# Minibinder substitutions against lambda Stf

The target is side tail fibre repeat 2 of bacteriophage lambda Stf.

Target sequence: MPTNYKVLGQSNPAATTATTLYTVPSATQAVVSTIVIANLTSTSATFRIAVRVAGATLANSQYVAYDITVGASDSTALTLGVTLGATDVITVYASTANLTFTAFGSEIS

Starting binder: SDTAREEFNEFLQALARMAQQANNNGGSKEFTLEELKEFADELEKLAKSGSKRLSRAAKTLLEEVEAQMEIQERQEQ

In silico complex, binder last:
């Protein structure tokens, strides 16, 4: 029996490259419950996560995480519990090409 | 450990592959209650076997999965 819970998006961005993790579809609200960041290598790295309302140009006011460290071969989970409206964007950034971001949550349309 | 980390990453990749496959078919993959129960079991094992930080990440996701299971079970009463 299905629930509303799913993977909203997954990304392994290129180093130092702001990359879209998830865009809320039209006529949809999304609850982003958790973003898991996994470091695929033995070298520590940093990440950024921005929530861009209506896909607005990336700006410092949008960051919910900025240059946070994820240790070598480790993972970090951030519980957000944020509700996003249609066209809102989650953008991620990693200091290396070796971080994977996975967003979990629900969509209501 | 490296094994627990690899298993957690493979778990995450498997979930992402399910979502991508549904998107390729013009839909989306919403997890069933049965799938959430399976994920909770796997996350519990990973939380016990991993490094301190990995265990915390697995427990954080487990708590969210369990919350979703509880919501669904109440709706099905």
């Amino acid at each position: 029996m299905p629930t509303n819970y799913k993977v909203l998006g997954q990304s392994n961005p290129a180093a130092t490259t702001a990359t879209t993790l998830y865009t809320v579809p039209s006529a949809t609200q999304a609850v982003v419950s958790t973003i898991v960041i996994a470091n695929l290598t033995s070298t520590s790295a940093t990440f950024r996560i921005a929530v861009r309302v209506a896909g607005a140009t990336l700006a410092n006011s949008q960051y919910v995480a900025y240059d946070i460290t994820v240790g070598a071969s480790d993972s970090t989970a951030l519980t957000l519990g944020v509700t996003l409206g249609a066209t809102d964007v989650i953008t991620v950034y990693a200091s290396t090409a070796n971080l994977t971001f996975t967003a979990f949550g629900s969509e209501i349309s | 450990s490296d094994t627990a980390r690899e298993e957690f990453n493979e778990f995450l990749q498997a979930l992402a592959r399910m979502a991508q496959q549904a998107n390729n078919n013009g839909g989306s993959k919403e997890f069933t209650l049965e799938e959430l129960k399976e994920f909770a079991d796997e996350l519990e094992k990973l939380a016990k076997s991993g490094s301190k930080r990995l265990s915390r990440a697995a427990k954080t996701l487990l708590e969210e999965v369990e919350a979703q299971m509880e919501i669904q079970e109440r709706q099905e009463q």

All structures and binding effects here are computed estimates that only experiments could confirm.

## Design 1: D2N and L15K

D2N and L15K leave computed binding about level, so the starting binder remains the parent, the best design so far. In binder helix 1, position 2 has no steady target contact either way. K15 packs on target T102 instead of F104, while binder F39 gains a contact with F104, which may compensate.

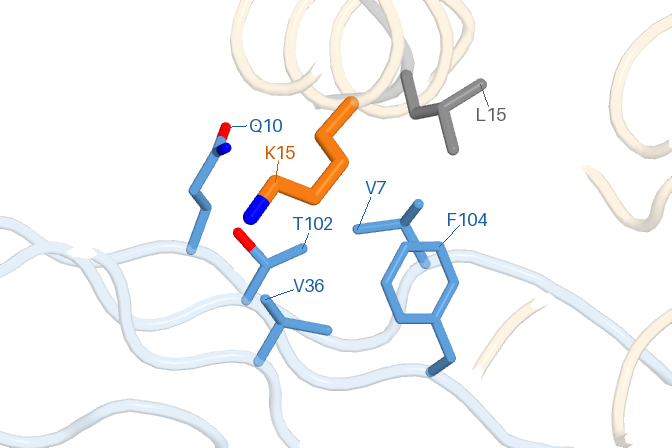
L15K near target T102 and F104, with the old side chain gray, the new one orange and target residues blue. These views use one predicted model apiece and draw its polar contacts as dashes; the text goes by what most predictions agree on, which may be fewer bonds.

## Design 2: L15Y and E64D

With L15Y and E64D, the design roughly ties the parent in silico and is not kept. Y15 rests on target F104 as leucine did. In helix 3, the shorter D64 turns glancing contacts into hydrogen bonds with target Y5 and T34. Binder L12 loses its packing on target V36 and F104, possibly offsetting that gain.

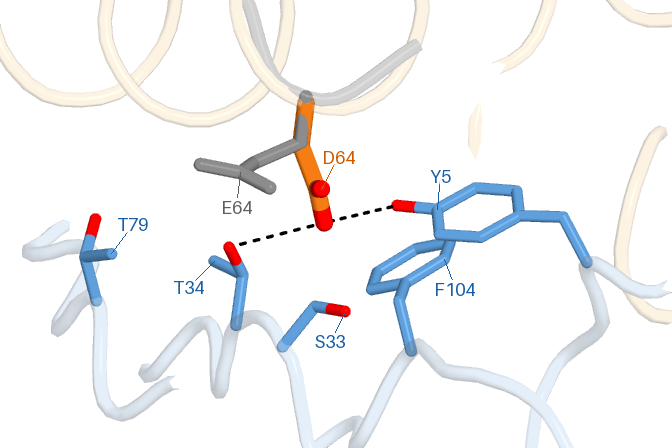
E64D with target Y5, S33 and T34.

## Design 3: K29V and L36Q

K29V with L36Q is strongly disfavored by the calculation, and the parent stays. No reliable bound arrangement emerges. In the parent, loop residue K29 only grazes target Y5 and K6, while L36 in helix 2 packs against target T3. A polar glutamine may weaken that packing or the binder's fold, though either substitution could be responsible.

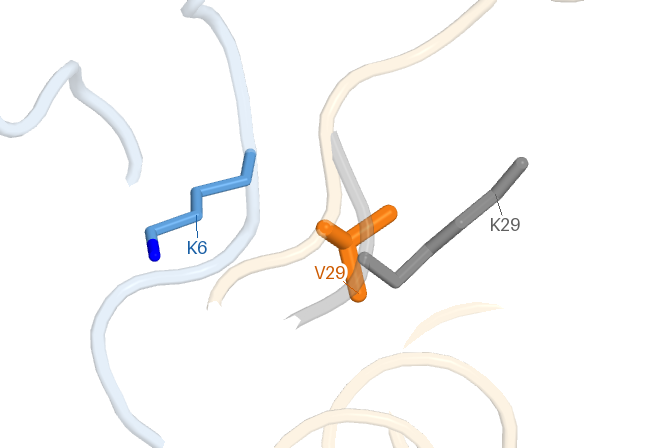
K29V overlaid on the parent's pose, beside target K6.

## Design 4: L15V and E30T

L15V and E30T make no clear difference to predicted binding, and neither is retained. V15 touches target T102 and F104, so position 15 appears tolerant. In the binder loop, T30 keeps the contact with target N4, adds packing on T3 and K6, and hydrogen-bonds to the T3 backbone, without net benefit.

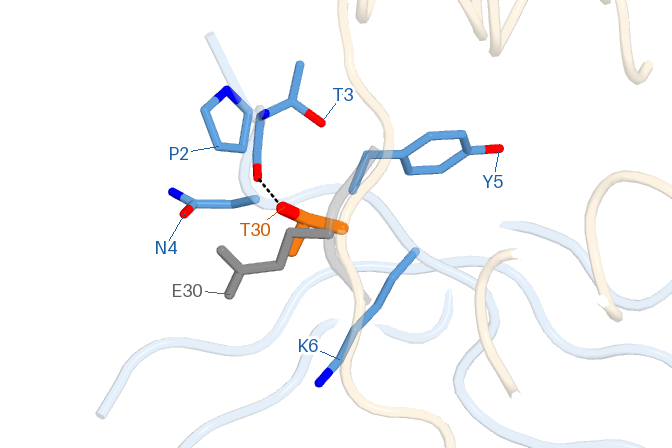
E30T beside target T3, N4 and K6.

## Design 5: T60I and Q75E

Computed binding goes up with T60I and Q75E, and this design becomes the parent. Both sit in helix 3, but position 75 has no steady target contact before or after. I60 packs on target A77 as threonine did, and a fully nonpolar side chain plausibly suits that methyl group better. Helix 1 contacts also shift, with binder F8 moving from target V36 and S75 to S73 and D74, so the cause is uncertain.

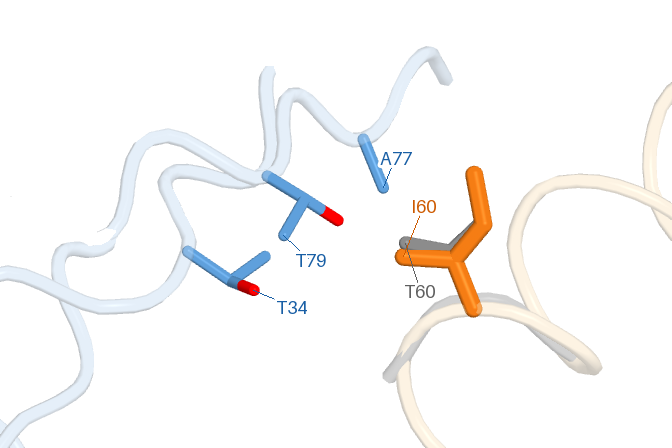
T60I with target T34, A77 and T79.

## Design 6: M18W and Q72T

The design carrying M18W and Q72T underperforms badly in silico and is dropped. Its placement on the target is uncertain. In the parent, M18 in helix 1 contacts target F104, and Q72 in helix 3 contacts target T3. Tryptophan may crowd the first site, and threonine may be too short for the second.

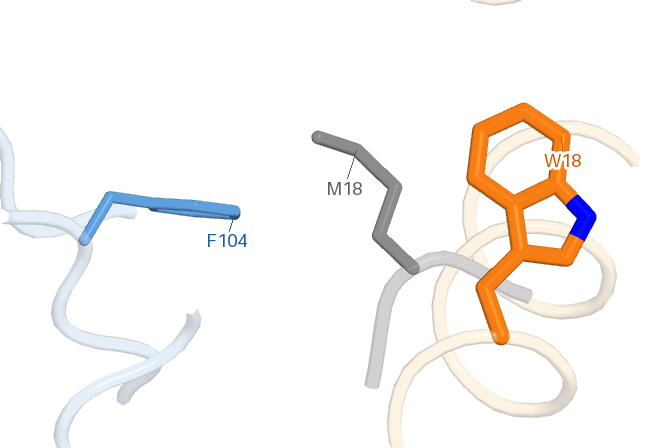
M18W overlaid on the parent's pose, beside target F104.

## Design 7: A19V and R53F

A19V and R53F are expected to give a much weaker binder, so the parent stands. Phenylalanine cannot form the salt bridge that R53, in helix 3, makes with target D74. Valine adds bulk in helix 1 where A19 brushes target V7 and Q10. Either could matter, but there is no dependable pose to check.

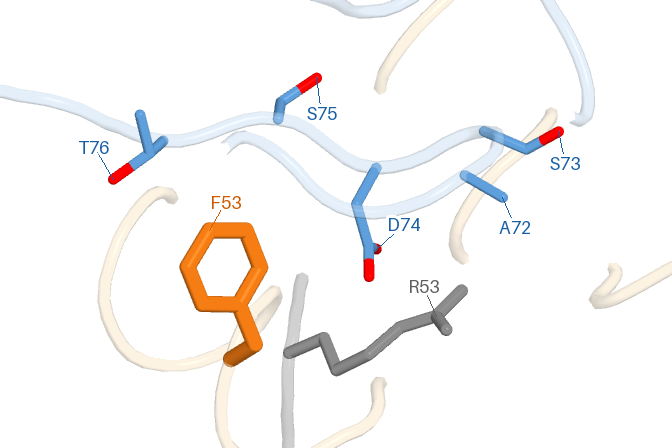
R53F near target S73, D74 and S75.

## Design 8: F31W and L54I

Computed binding falls sharply with F31W and L54I, and both are discarded. The parent's loop residue F31 forms backbone hydrogen bonds with target T3 and Y5 and packs against Y5, K6, V7 and F104. L54 in helix 3 only skims target D74 and S75. The variant has no trustworthy pose, perhaps because tryptophan is too large for the F31 site.

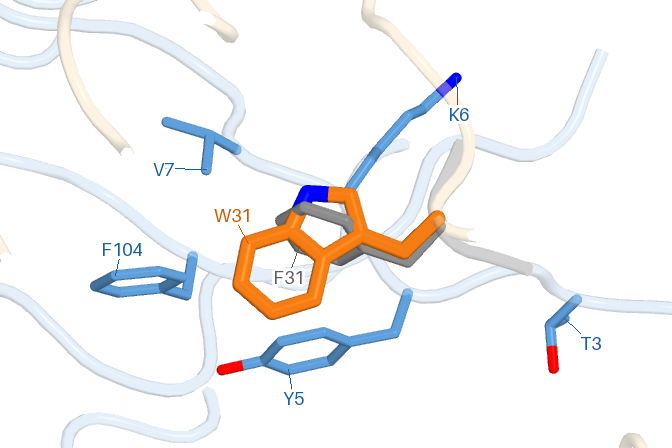
F31W among target Y5, K6, V7 and F104.

## Design 9: F8E and F31V

The calculation heavily disfavors F8E with F31V, leaving the parent in place. No convincing complex is predicted. Glutamate puts a negative charge where F8, in helix 1, lay against target S73 and the acidic D74. Valine probably fills less of the F31 site around target Y5 and V7. Repulsion and lost packing could both contribute.

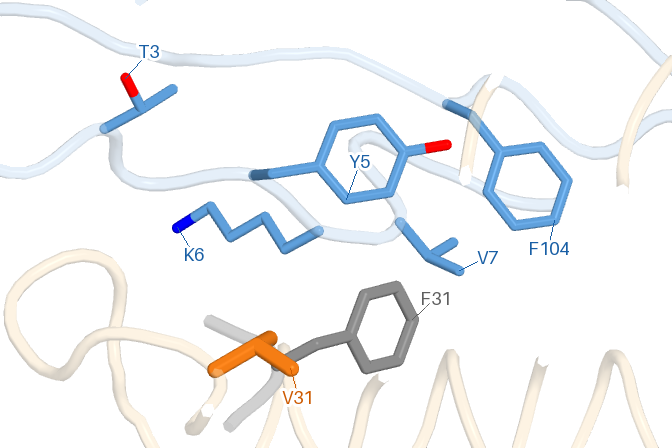
F31V among target Y5, K6, V7 and F104.

## Design 10: F31Q and A57R

F31Q and A57R yield a far weaker predicted binder and are set aside. The bound geometry is unresolved. Glutamine replaces the ring beside target Y5 and V7 with a polar amide, while arginine may not fit where the small A57 in helix 3 meets target S75.

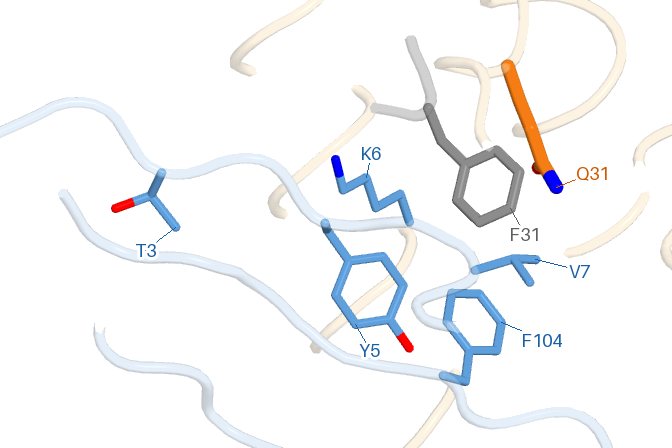
F31Q with target T3, Y5, V7 and F104.

## Design 11: E34I and E64Q

E34I with E64Q greatly underperforms the parent in silico and is not adopted. E34 in helix 2 hardly reaches target M1, whereas this parent's E64 hydrogen-bonds to target Y5, S33 and T34. Those hydroxyl-bearing residues may prefer a carboxylate to a neutral amide, though the variant lacks a reliable pose and E34I could contribute.

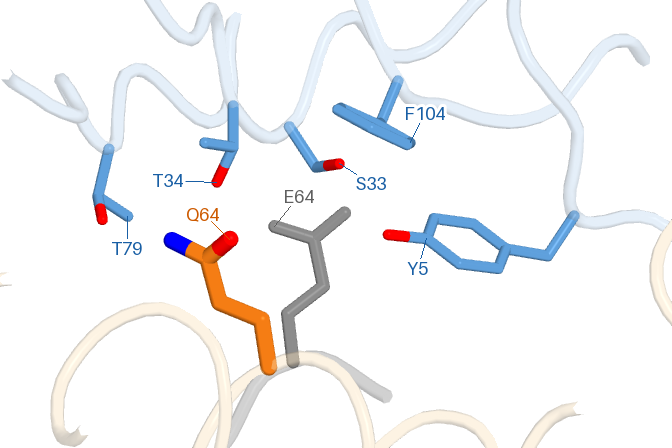
E64Q overlaid on the parent's pose, near target Y5, S33 and T34.

## Design 12: E30Q and E76V

With E30Q and E76V, computed binding goes down steeply, and the parent is retained. Q30 gains a hydrogen bond to the backbone of target T3, but neighboring binder F31 loses its backbone hydrogen bonds with that residue. At the end of helix 3, V76 gives up glutamate's contact with target M1. A looser hold on the target's N-terminal segment may explain the drop.

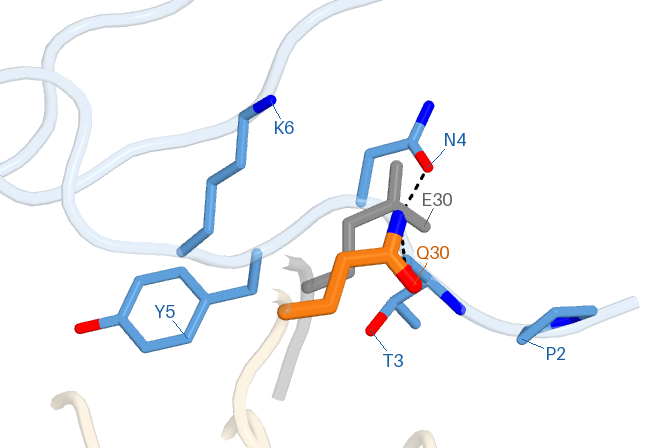
E30Q beside target T3, N4 and K6.

## Design 13: R53Q and L61A

R53Q and L61A are strongly disfavored by the calculation and go no further. The binder cannot be placed with confidence. Glutamine removes the charge that paired with target D74, and alanine shortens a helix 3 side chain that packed on target F104, possibly leaving a cavity.

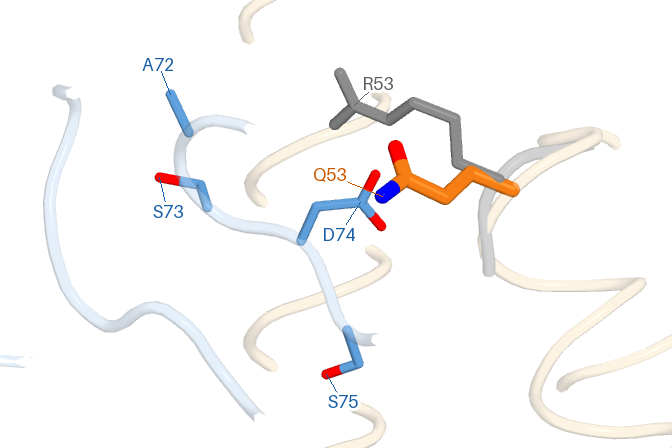
R53Q overlaid on the parent's pose, near target S73, D74 and S75.

## Design 14: N23Q and R53N

The design with N23Q and R53N outperforms the parent in silico and replaces it. Position 23 in helix 1 goes from grazing target Q10 to no steady contact. N53 exchanges the salt bridge with target D74 for a hydrogen bond, and binder F8 returns to target V36 and S75.

The salt bridge therefore appears dispensable. The losses in designs 7 and 13 may instead reflect side-chain shape at position 53 or the accompanying A19V and L61A.

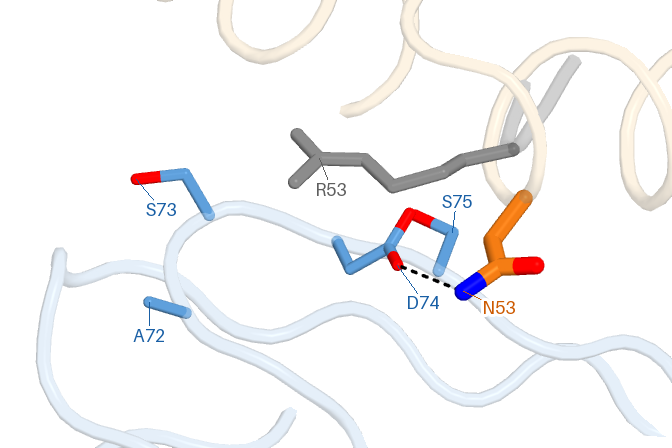
R53N near target S73, D74 and S75.

## Design 15: V65L and Q72R

V65L and Q72R, both in helix 3, are expected to make a much weaker binder and are rejected. L65 packs more fully on target Y5 than valine did. R72, however, loses glutamine's hydrogen bond to the target M1 backbone and only brushes T3 and Y5. Binder E30 also loses a salt bridge with target K6, and these losses may outweigh the added packing.

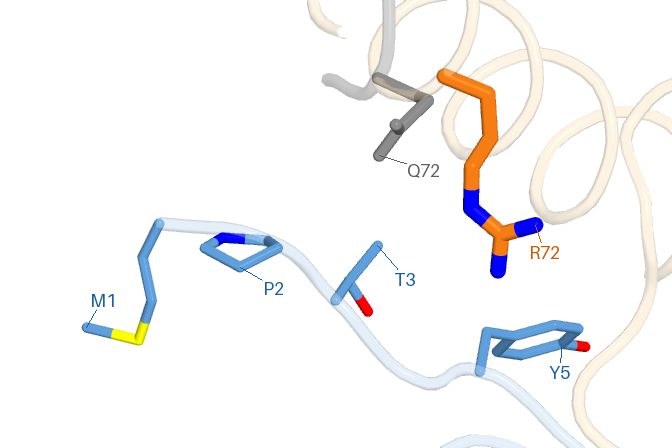
Q72R with target M1, P2, T3 and Y5.

## Design 16: R5M and E64D

Computed binding rises sharply with R5M and E64D, making this design the parent. In helix 1, R5 hydrogen-bonded to target S73 and the L40 backbone. The flexible, nonpolar M5 instead lies across target A38, L40, S73, D74 and S75. D64 preserves the hydrogen bonds to target Y5, S33 and T34, and binder L33 gains a backbone hydrogen bond with target M1.

E64D was part of a neutral pair in design 2, which hints that methionine's packing matters, but no design isolates it.

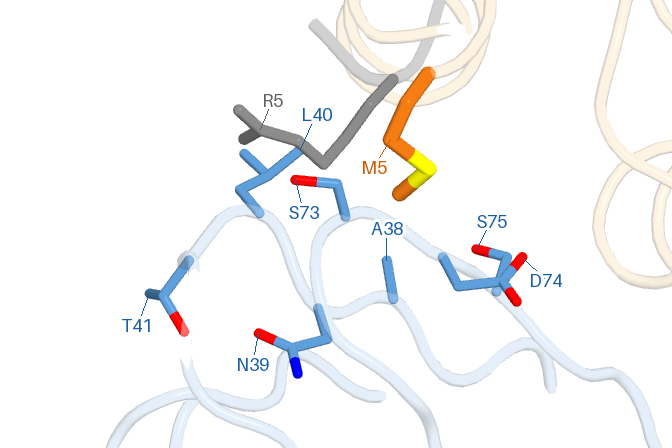
R5M with target A38, L40, S73, D74 and S75.

## Design 17: T32V and A57H

T32V with A57H falls far behind in silico, so the parent is unchanged. No well-defined complex results. Valine removes a hydroxyl from the binder loop beside target M1, and histidine adds a ring where A57 sits against target S75 and T76. As with A57R, crowding is a plausible but unproven cause.

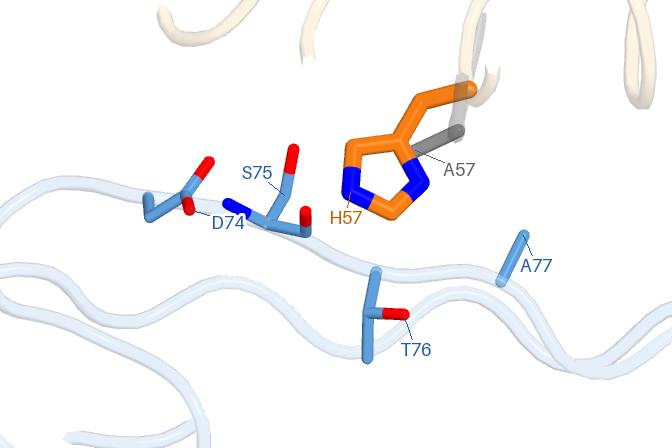
A57H near target S75, T76 and A77.

## Design 18: M5H and N9I

M5H and N9I leave predicted binding essentially unchanged and are not carried forward. H5 packs less broadly than methionine but hydrogen-bonds to the backbone of target N39, S73 and D74, apparently an even trade. Further along helix 1, I9 contacts target L40 just as asparagine did.

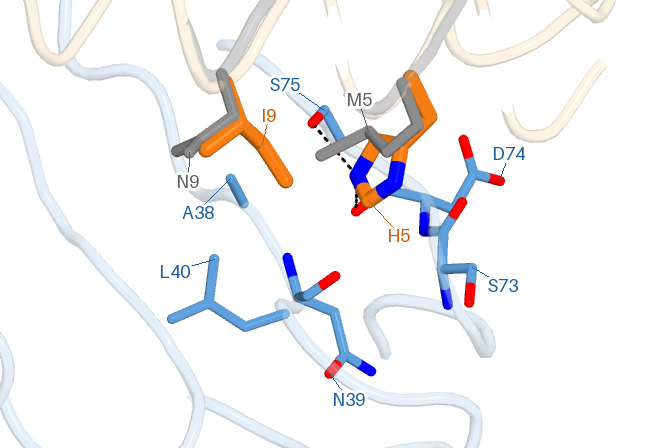
M5H and N9I with target N39, L40, S73 and D74.

## The resulting binder

Design 16 is the best overall and is predicted to bind far better than the starting binder, with a confidently modelled interface. It carries R5M, N23Q, R53N, T60I, E64D and Q75E.

Final sequence: SDTAMEEFNEFLQALARMAQQAQNNGGSKEFTLEELKEFADELEKLAKSGSKNLSRAAKILLEDVEAQMEIQEREEQ

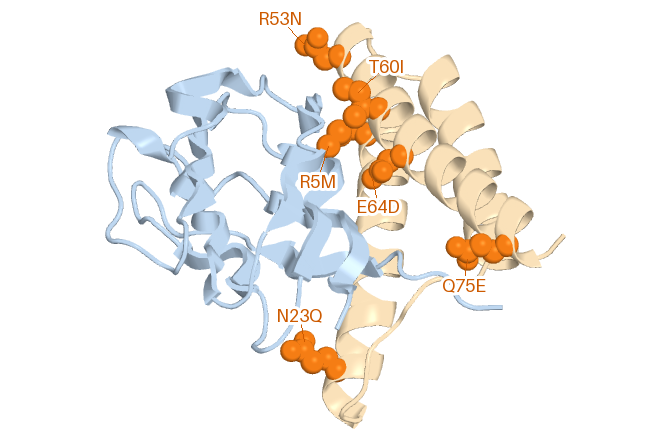
The whole final complex, with the target pale blue, the binder pale orange and side chains that differ from the start as orange spheres.

## What this target wants from a binder

The predictions favor a binder whose backbone at F31 and L33 pairs with target M1, T3 and Y5, with phenylalanine at 31 packed against target Y5, K6 and V7. They also favor nonpolar cover for the target's strands: binder F8 and L12 on V36, L12 and L61 on F104, and I60 on A77. Position 5 accepts methionine or histidine near target S73, and position 15 tolerates varied side chains.

Among polar residues, the calculations favor an acid at binder 64 facing target Y5, S33 and T34, asparagine at 53 facing target D74, and Q72 and E76 beside the target's N-terminus.

They argue against replacing binder F31, enlarging A57, shrinking L61, neutralizing position 64, changing Q72 or placing an acid near target D74. Because the substitutions came in pairs, each of these preferences remains an inference.